A lysine stands out from a helix of the target, and the starting nanobody meets its charge with aspartate and asparagine side chains. The target is a winged helix-turn-helix domain-containing protein from Moraxella, possibly just one domain of it. Every structure and binding effect here is a computed prediction, and nothing has been measured.

Target sequence: MNTLDSYKALILAYLKTGATLEPMTALNLWGCWSLSQRITELKQDGYPIQSRMTTAPSGKRHAIYWIEPSDITKLTGVMA

Starting nanobody: EVQLQESGGGLVQAGGSLRLSCAASGSLSNYDIFGWYRQAPGKQREVVAVIVTGLPPNYVDSVKGRFTISRDNAKNTVYLQMNSLKPEDTAVYYCNVDSFKDIGADEWGKGTLVTVSS

Predicted starting complex, target first:
Amino acid sequence: MNTLDSYKALILAYLKTGATLEPMTALNLWGCWSLSQRITELKQDGYPIQSRMTTAPSGKRHAIYWIEPSDITKLTGVMA
Amino acid sequence: EVQLQESGGGLVQAGGSLRLSCAASGSLSNYDIFGWYRQAPGKQREVVAVIVTGLPPNYVDSVKGRFTISRDNAKNTVYLQMNSLKPEDTAVYYCNVDSFKDIGADEWGKGTLVTVSS
């Protein structure tokens, strides 16, 4: 296991709650500068992570990530 | 696949402590990710603490310095030591085990209620 696996686990745990995740949130919560790379790896592993682009008031664009509630139920067996 | 059973919940005064246990029915050696989650009435489940085998644990900010996740491999048990409890910690607490390489292999406990009175 390496430190990137720790970020993947934290991101996955967060998304399994049904919450949406943005780069600033990952940075603030875990010091994770590499959210998009970790999301790509999780998607490659088969997790049904959704995304959309949004624009901050500063004009800077970034992604927002989530797992749909119905997919969380399928993954965990627990209603989201 | 294992079955998980949480215990150690109950009613406690603010400032008190509880230790939650999550006993597995078998070996946890095939899992990489161990966590505690909580869900207050009418709220979405949230992550409380996560530990990956071989790495330091991580906590949500609201519990840092107060809660400690740990494991006892010989007993196939995951723990959550909760100190300096606050009324906002009131929730059902769930144990979860998971693996990076086996999608949908994660297992959840049934939950244990923690009520913190002011």
């Amino acid at each position: 296991m390496n430190t990137l696996d720790s970020y993947k686990a934290l991101i996955l745990a967060y998304l399994k709650t049904g919450a949406t995740l943005e780069p600033m949130t990952a940075l603030n919560l875990w010091g994770c500068w590499s959210l998009s790379q970790r999301i790509t790896e999780l998607k490659q592993d088969g997790y049904p992570i959704q995304s959309r682009m949004t624009t901050a008031p500063s004009g800077k664009r970034h992604a927002i990530y989530w797992i749909e509630p119905s997919d969380i139920t399928k993954l965990t067996g627990v209603m989201a | 696949e294992v079955q998980l059973q949480e215990s150690g919940g109950g009613l406690v005064q603010a400032g008190g402590s509880l230790r939650l246990s999550c006993a597995a029915s078998g070996s946890l050696s095939n899992y990489d990710i161990f966590g505690w989650y909580r869900q207050a009435p009418g709220k979405q489940r949230e992550v409380v603490a996560v530990i990956v085998t071989g790495l330091p644990p991580n906590y949500v900010d609201s519990v840092k310095g107060r809660f400690t996740i740990s494991r006892d491999n010989a007993k196939n048990t995951v723990y959550l030591q909760m100190n300096s409890l606050k009324p906002e910690d009131t929730a059902v607490y769930y144990c979860n085990v998971d693996s990076f390489k086996d999608i949908g292999a994660d297992e959840w406990g049934k939950g244990t209620l923690v009520t913190v009175s002011s």

Residues are numbered sequentially along each chain, without an antibody numbering scheme. Every mutation is in the nanobody, and each mutant is compared with the working design, the best so far.

## Mutant 1: I33G

Ile33 in CDR1 rests against target Ala9, and I33G removes its side chain. Predicted binding is weaker. The model finds no reliable placement for the mutant, perhaps because glycine gives up a nonpolar contact and loosens the loop.

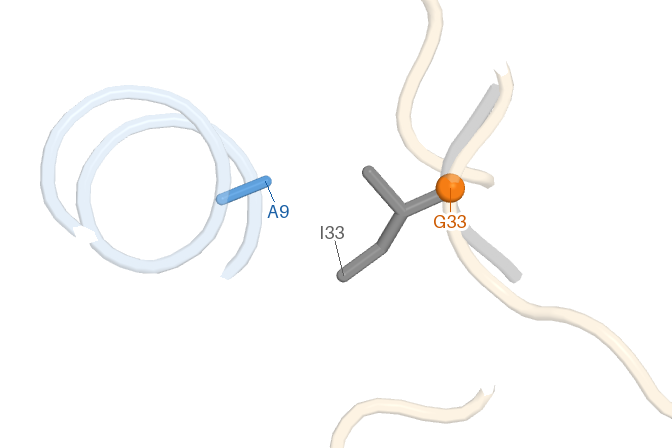
I33G near target Ala9, overlaid on the earlier pose, with the old side chain gray, the new residue orange and the target's residues blue. The close-ups each come from a single predicted structure, whose polar contacts are dashed; the description keeps to bonds found in a majority of the models.

## Mutant 2: L55W

L55W enlarges a CDR2 leucine that touches target Met1, Asn2 and Ser6. Predicted affinity falls, and no convincing complex emerges. The indole may be too bulky to sit beside the target's N-terminus.

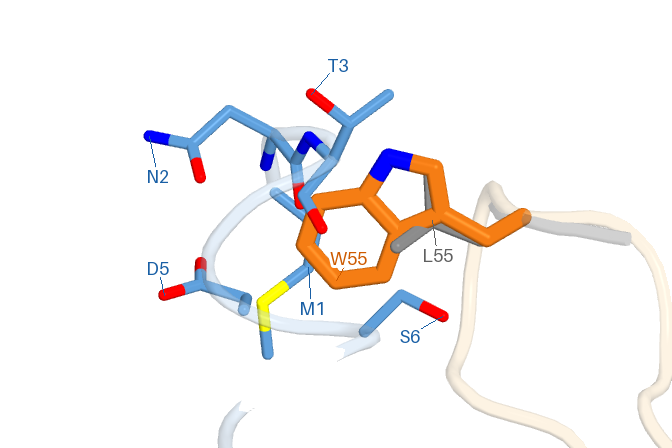
L55W overlaid on the earlier pose, near target Met1, Asn2 and Ser6.

## Mutant 3: F100D and D106Y

In CDR3, F100D replaces a ring lying against target Met1, Asp5, Lys8 and Ala9, while D106Y replaces an aspartate salt-bridged to target Lys16. The mutant is less likely to bind, by the model, and its pose is uncertain. Lost packing, lost charge pairing or both could be responsible.

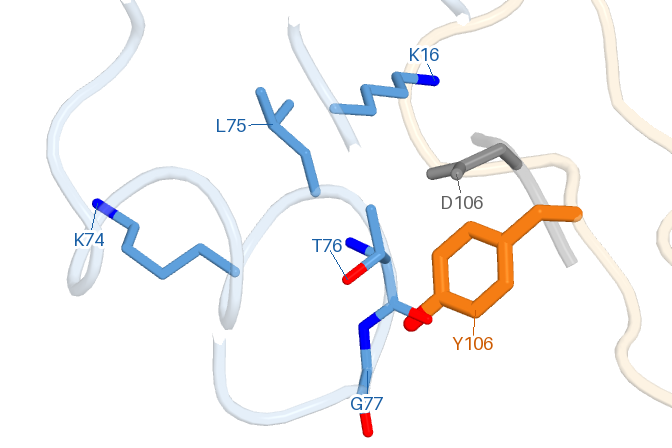
D106Y with target Lys16, Leu75 and Thr76.

## Mutant 4: F100L

F100L puts leucine where the phenylalanine meets target Met1, Asp5, Lys8 and Ala9. Predicted affinity rises, and this becomes the working design.

Leu100 keeps those neighbours and adds a backbone hydrogen bond to target Tyr47. Binder Tyr37 now bonds to the backbone of target Ala13, and binder Val52 reaches target Ala9, though binder Leu55 leaves target Asn2. A smaller hydrophobic group probably lets the surfaces settle closer.

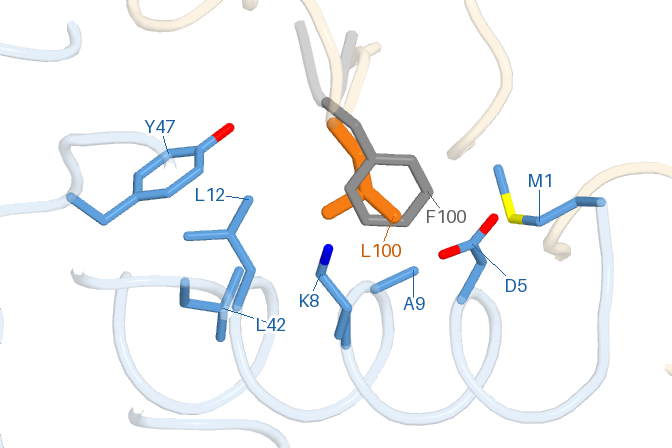
F100L among target Met1, Asp5, Lys8, Ala9 and Tyr47.

## Mutant 5: D106Y

D106Y, now alone, replaces the aspartate paired with target Lys16. The mutant is predicted to bind more weakly. Tyr106 lies along target Leu75, Thr76 and Gly77 and bonds to the Gly77 backbone, but the salt bridge goes, as does binder Asn96's hydrogen bond to the lysine. The new contacts apparently cannot repay that loss.

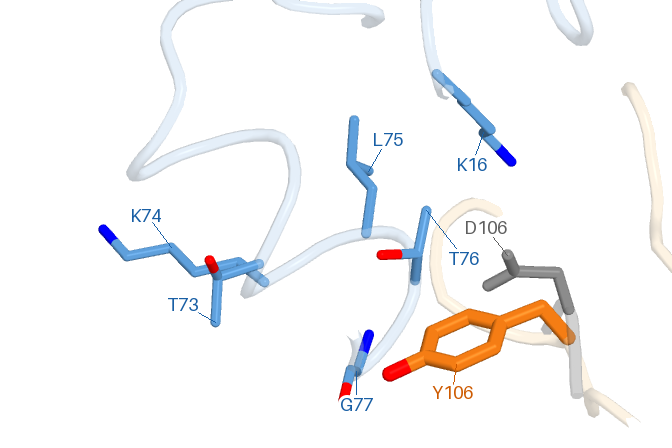
D106Y beside target Lys16, Leu75, Thr76 and Gly77.

## Mutant 6: D98E

Asp98 in CDR3 also forms a salt bridge with target Lys16, and D98E lengthens it by a methylene. Predicted affinity falls sharply, with no dependable pose. Since the charge is unchanged, the carboxylate's exact reach seems to matter.

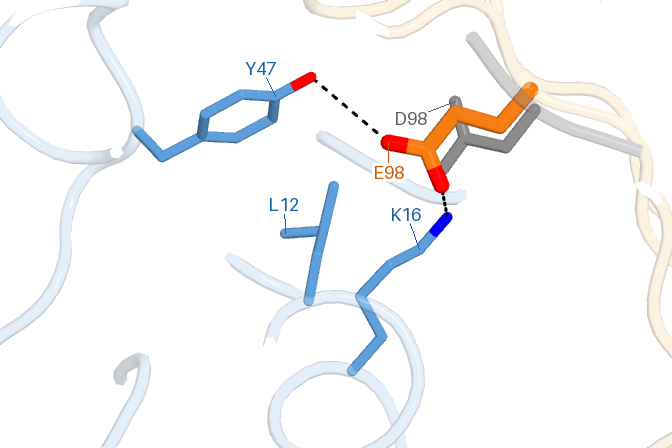
D98E with target Leu12, Lys16 and Tyr47.

## Mutant 7: L55Y and L100S

L55Y changes the leucine on target Ser6. L100S changes the one that sits against target Met1, Asp5, Lys8 and Ala9 and bonds through its backbone to Tyr47. Predicted binding is much weaker, and the complex is unresolved. Serine may offer too little nonpolar surface, and tyrosine may be too large.

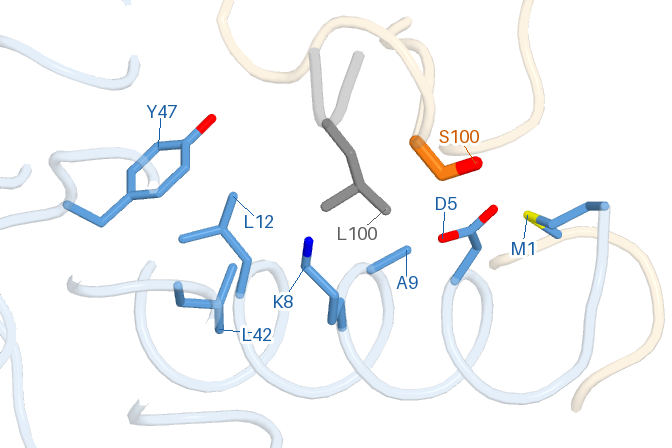
L100S among target Met1, Asp5, Lys8 and Ala9.

## Mutant 8: T53K and D98Y

T53K alters a CDR2 threonine that grazes target Met1, and D98Y replaces a salt-bridge partner of target Lys16. By the model, this mutant is far less likely to bind. It cannot be placed with confidence. Losing the carboxylate is a plausible cause, although the added lysine may contribute.

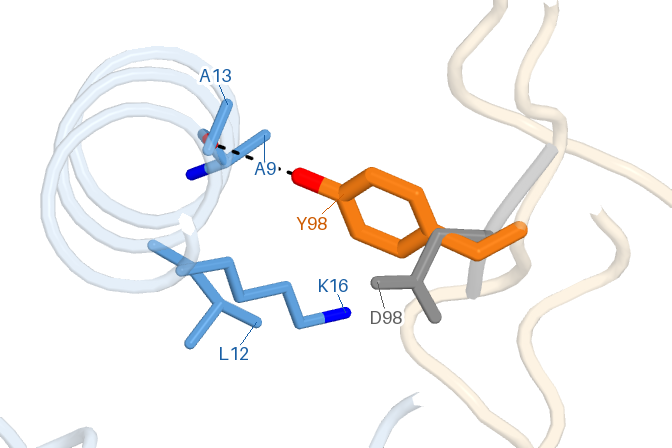
D98Y near target Ala9, Leu12, Ala13 and Lys16.

## Mutant 9: S99D and L100I

S99D and L100I change CDR3 neighbours whose backbones bond to target Tyr47; the leucine also contacts target Met1, Asp5, Lys8 and Ala9. Predicted affinity falls. Asp99 only brushes Tyr47, while Ile100 keeps its bond but trades target Met1 and Asp5 for Leu42. Either the new charge or the altered branching may shift the loop.

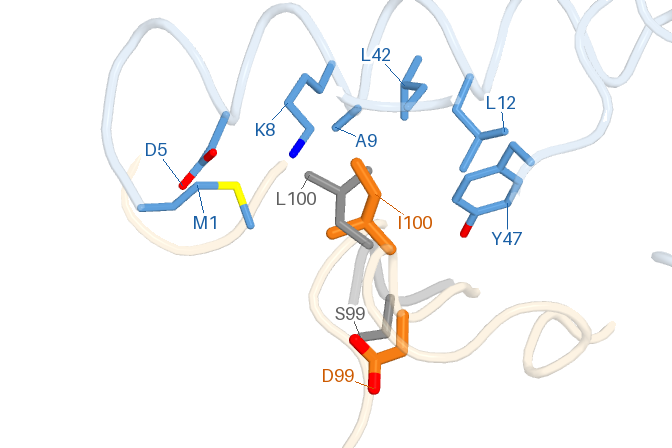
S99D and L100I with target Lys8, Ala9, Leu42 and Tyr47.

## Mutant 10: G104E and D106W

G104E adds a side chain where CDR3 skims target Leu75, and D106W replaces the aspartate on target Lys16. The pair weakens predicted binding. Glu104 finds no lasting partner, while Trp106 spreads over target Leu12, Lys16, Tyr47, Leu75 and Thr76. That coverage may not offset losing both the salt bridge and binder Leu100's backbone bond to target Tyr47.

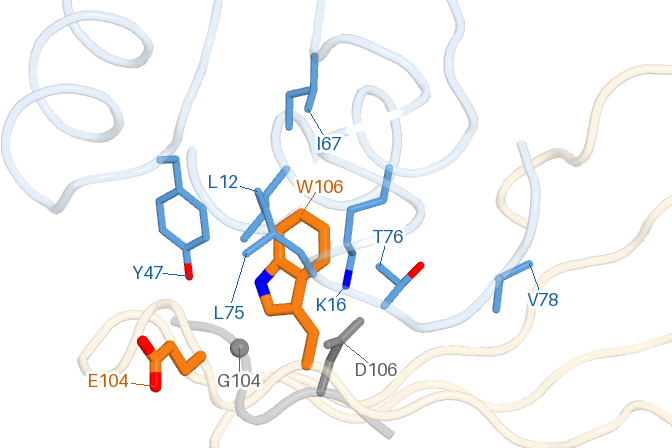
G104E and D106W with target Leu12, Lys16, Tyr47, Leu75 and Thr76.

## Mutant 11: N30S and I103V

N30S changes a CDR1 residue with no consistent target contact, and I103V trims a CDR3 isoleucine resting on target Gly46 and Tyr47. The mutant is predicted to bind more tightly, so both mutations enter the working design. Ser30 still lacks a stable partner and Val103 touches the same residues, so the contacts do not explain the gain.

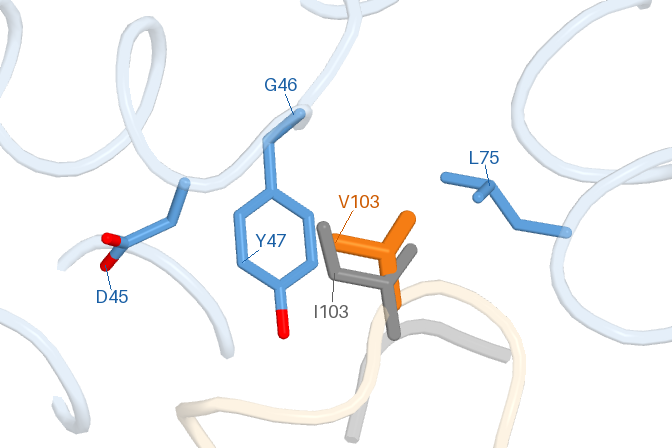
I103V beside target Asp45, Gly46 and Tyr47.

## Mutant 12: V50M and V52I

V50M and V52I enlarge CDR2 valines that touch target Leu10 and Met1, respectively. Predicted affinity drops. Both new side chains reach target Ala9, and Ile52 also meets target Ser6. However, the hydrogen bonds from binder Tyr37 and Asn96 to target Ala13 and Lys16 disappear, suggesting that the added bulk displaces the helix relative to the nanobody.

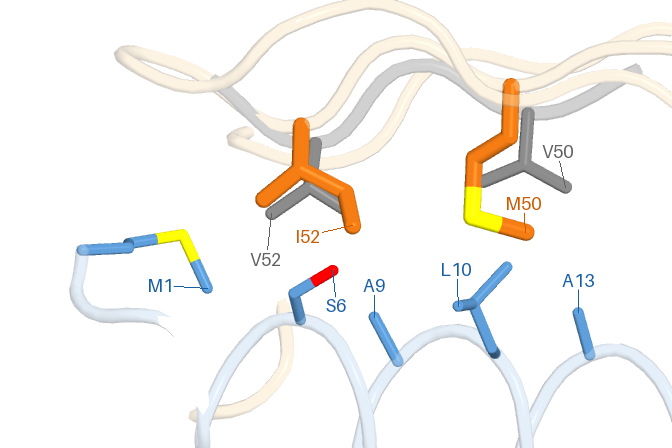
V50M and V52I with target Met1, Ser6, Ala9 and Leu10.

## Mutant 13: D32I

Asp32 in CDR1 lies against target Met1, and D32I makes it hydrophobic. The result is far weaker predicted binding, without a trustworthy pose. The methionine contact hardly explains this; the aspartate may instead support the loop's shape.

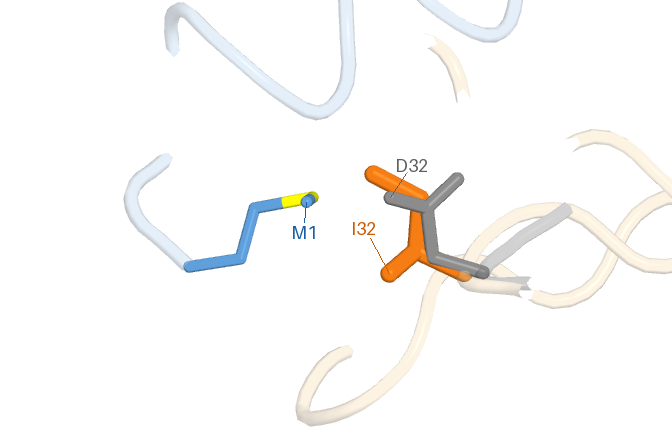
D32I next to target Met1.

## Mutant 14: L100N and D106S

L100N replaces the leucine that touches target Met1, Asp5 and Lys8 and bonds to Tyr47. D106S replaces the aspartate on target Lys16 and Thr76. Predicted affinity falls steeply, and no clear binding mode remains. Giving up nonpolar packing and a salt bridge together is the likely cost.

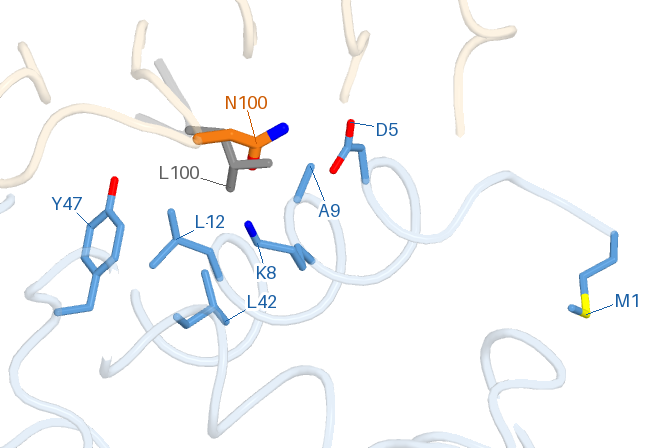
L100N among target Met1, Asp5, Lys8 and Tyr47.

## Mutant 15: N96K and D106W

N96K changes the CDR3 asparagine hydrogen-bonded to target Lys16, and D106W changes the aspartate that pairs with that lysine and touches target Thr76. The model rates this mutant much less likely to bind and settles on no pose. A positive charge near the target lysine, with an acid removed, could well be repulsive.

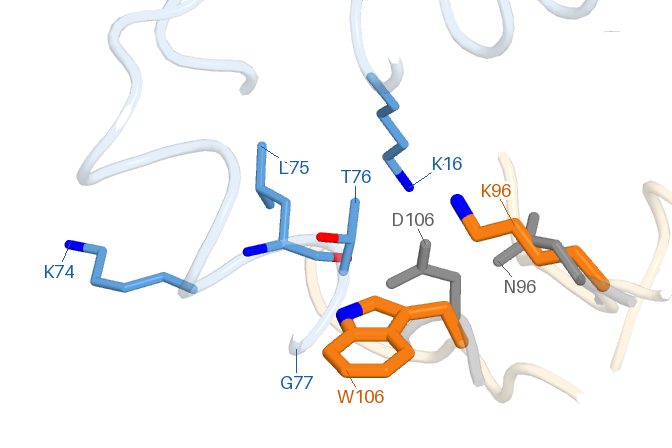
N96K and D106W with target Lys16, Leu75 and Thr76.

## Mutant 16: V52T and N58Y

In CDR2, V52T swaps a methyl for a hydroxyl beside target Met1, and N58Y replaces an asparagine on target Leu10. Predicted binding is stronger, and the working design takes both mutations.

Thr52 keeps its contact and hydrogen-bonds to target Ser6, while Tyr58 spans target Leu10, Leu29 and Trp30. Nearby, binder Thr53 bonds to the backbone of target Met1, the backbone of binder Gly54 bonds to target Ser6, and binder Leu55 meets target Tyr7. The polar network and the aromatic packing may both help, but their shares cannot be separated.

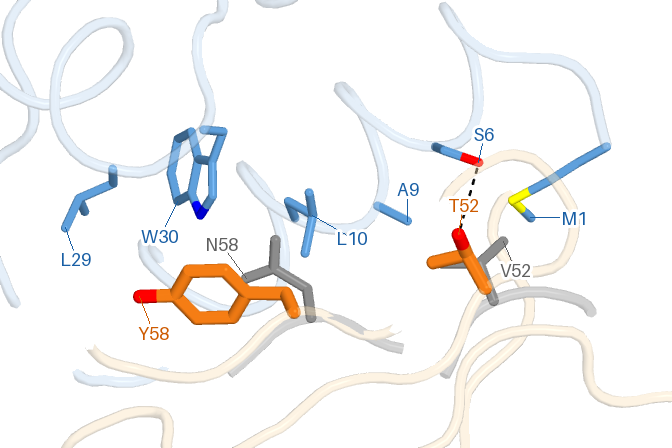
V52T and N58Y with target Met1, Ser6, Leu10, Leu29 and Trp30.

## Mutant 17: L100T and D106N

L100T changes the leucine now touching target Asp5 and Lys8 and bonded to Tyr47. D106N neutralizes the aspartate on target Lys16 and Thr76. This mutant is predicted to bind far more weakly, and its placement is unclear. Similar shapes seem unable to stand in for hydrophobicity, charge or both.

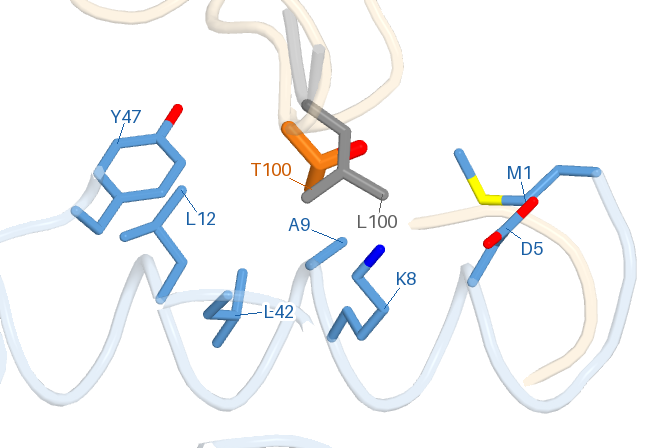
L100T among target Asp5, Lys8 and Tyr47.

## Mutant 18: I33T

I33T puts a smaller, polar residue where isoleucine meets target Ala9. Predicted affinity falls. Thr33 scarcely reaches the alanine, binder Thr52 loses target Ser6, and binder Thr53 loses its bond to target Met1, although binder Leu55 regains target Asn2. Ile33 may therefore help seat CDR2.

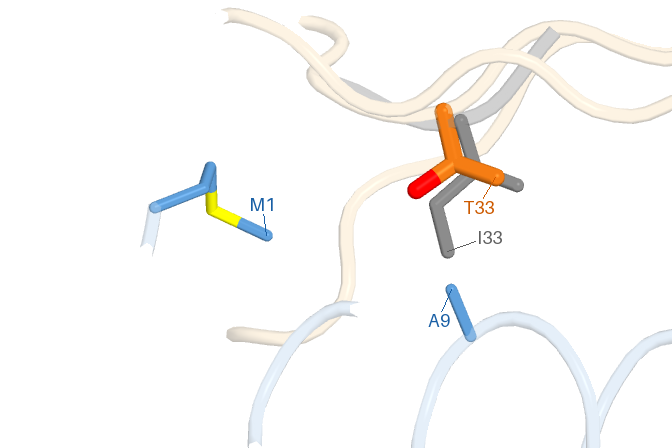
I33T with target Met1 and Ala9.

## Mutant 19: I33T and V103I

I33T again replaces the isoleucine on target Ala9, while V103I enlarges the valine on target Gly46 and Tyr47. Predicted binding is much weaker, with no credible pose. The loss exceeds that of I33T alone, suggesting that valine suits position 103 better, at least alongside Thr33.

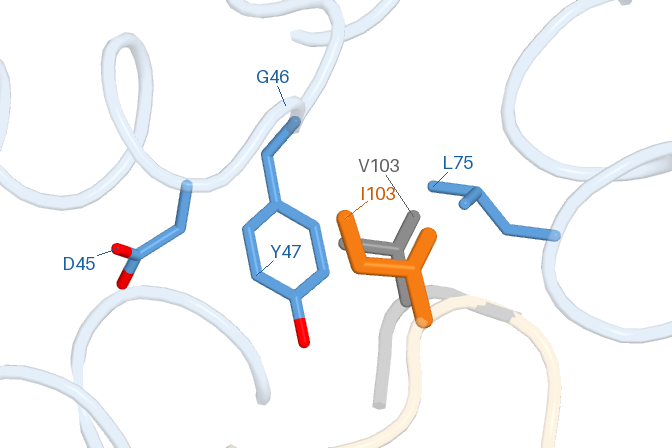
V103I beside target Asp45, Gly46 and Tyr47.

## The final design

Mutant 16 is the best overall, carrying N30S, V52T, N58Y, F100L and I103V. It is predicted to bind far more tightly than the starting nanobody, with moderate confidence in the modelled interface.

Final sequence: EVQLQESGGGLVQAGGSLRLSCAASGSLSSYDIFGWYRQAPGKQREVVAVITTGLPPYYVDSVKGRFTISRDNAKNTVYLQMNSLKPEDTAVYYCNVDSLKDVGADEWGKGTLVTVSS

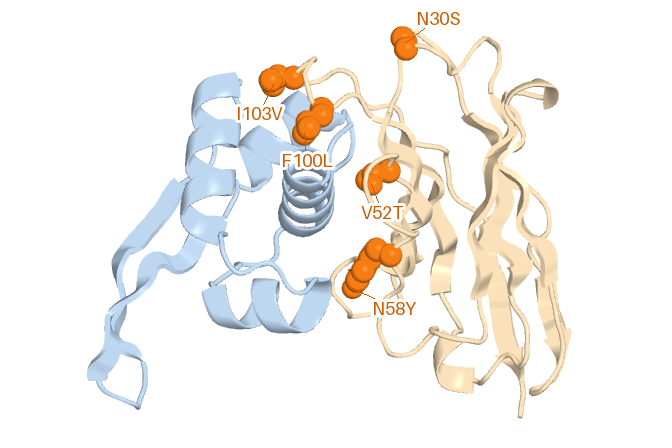
The final complex, with the target pale blue, the binder pale orange and side chains that differ from the start as orange spheres.

## What the target wants

The predictions favor surrounding target Lys16 with the binder's short Asn96, Asp98 and Asp106 side chains. Even glutamate at 98 is costly, and extra aromatic contact at 106 does not appear to replace the salt bridge.

Along the target's N-terminal helix, they favor medium-sized hydrophobic residues in the binder: Ile33, Leu55 and Leu100. Binder Thr52 and Tyr58 are favored as a pair, offering a hydroxyl to target Ser6 and a ring to target Leu10, Leu29 and Trp30. Target Tyr47 is met by the binder's backbone at 99 and 100 and by a compact Val103. Framework Tyr37, Gln44, Val47 and Trp108 also line the modelled interface, but remain untested.

The predictions disfavor shrinking binder Ile33, replacing Asp32 with isoleucine, putting a large ring at 55, and enlarging 50 and 52 together. Polar residues at binder position 100 also look best avoided, though each appears only alongside another mutation.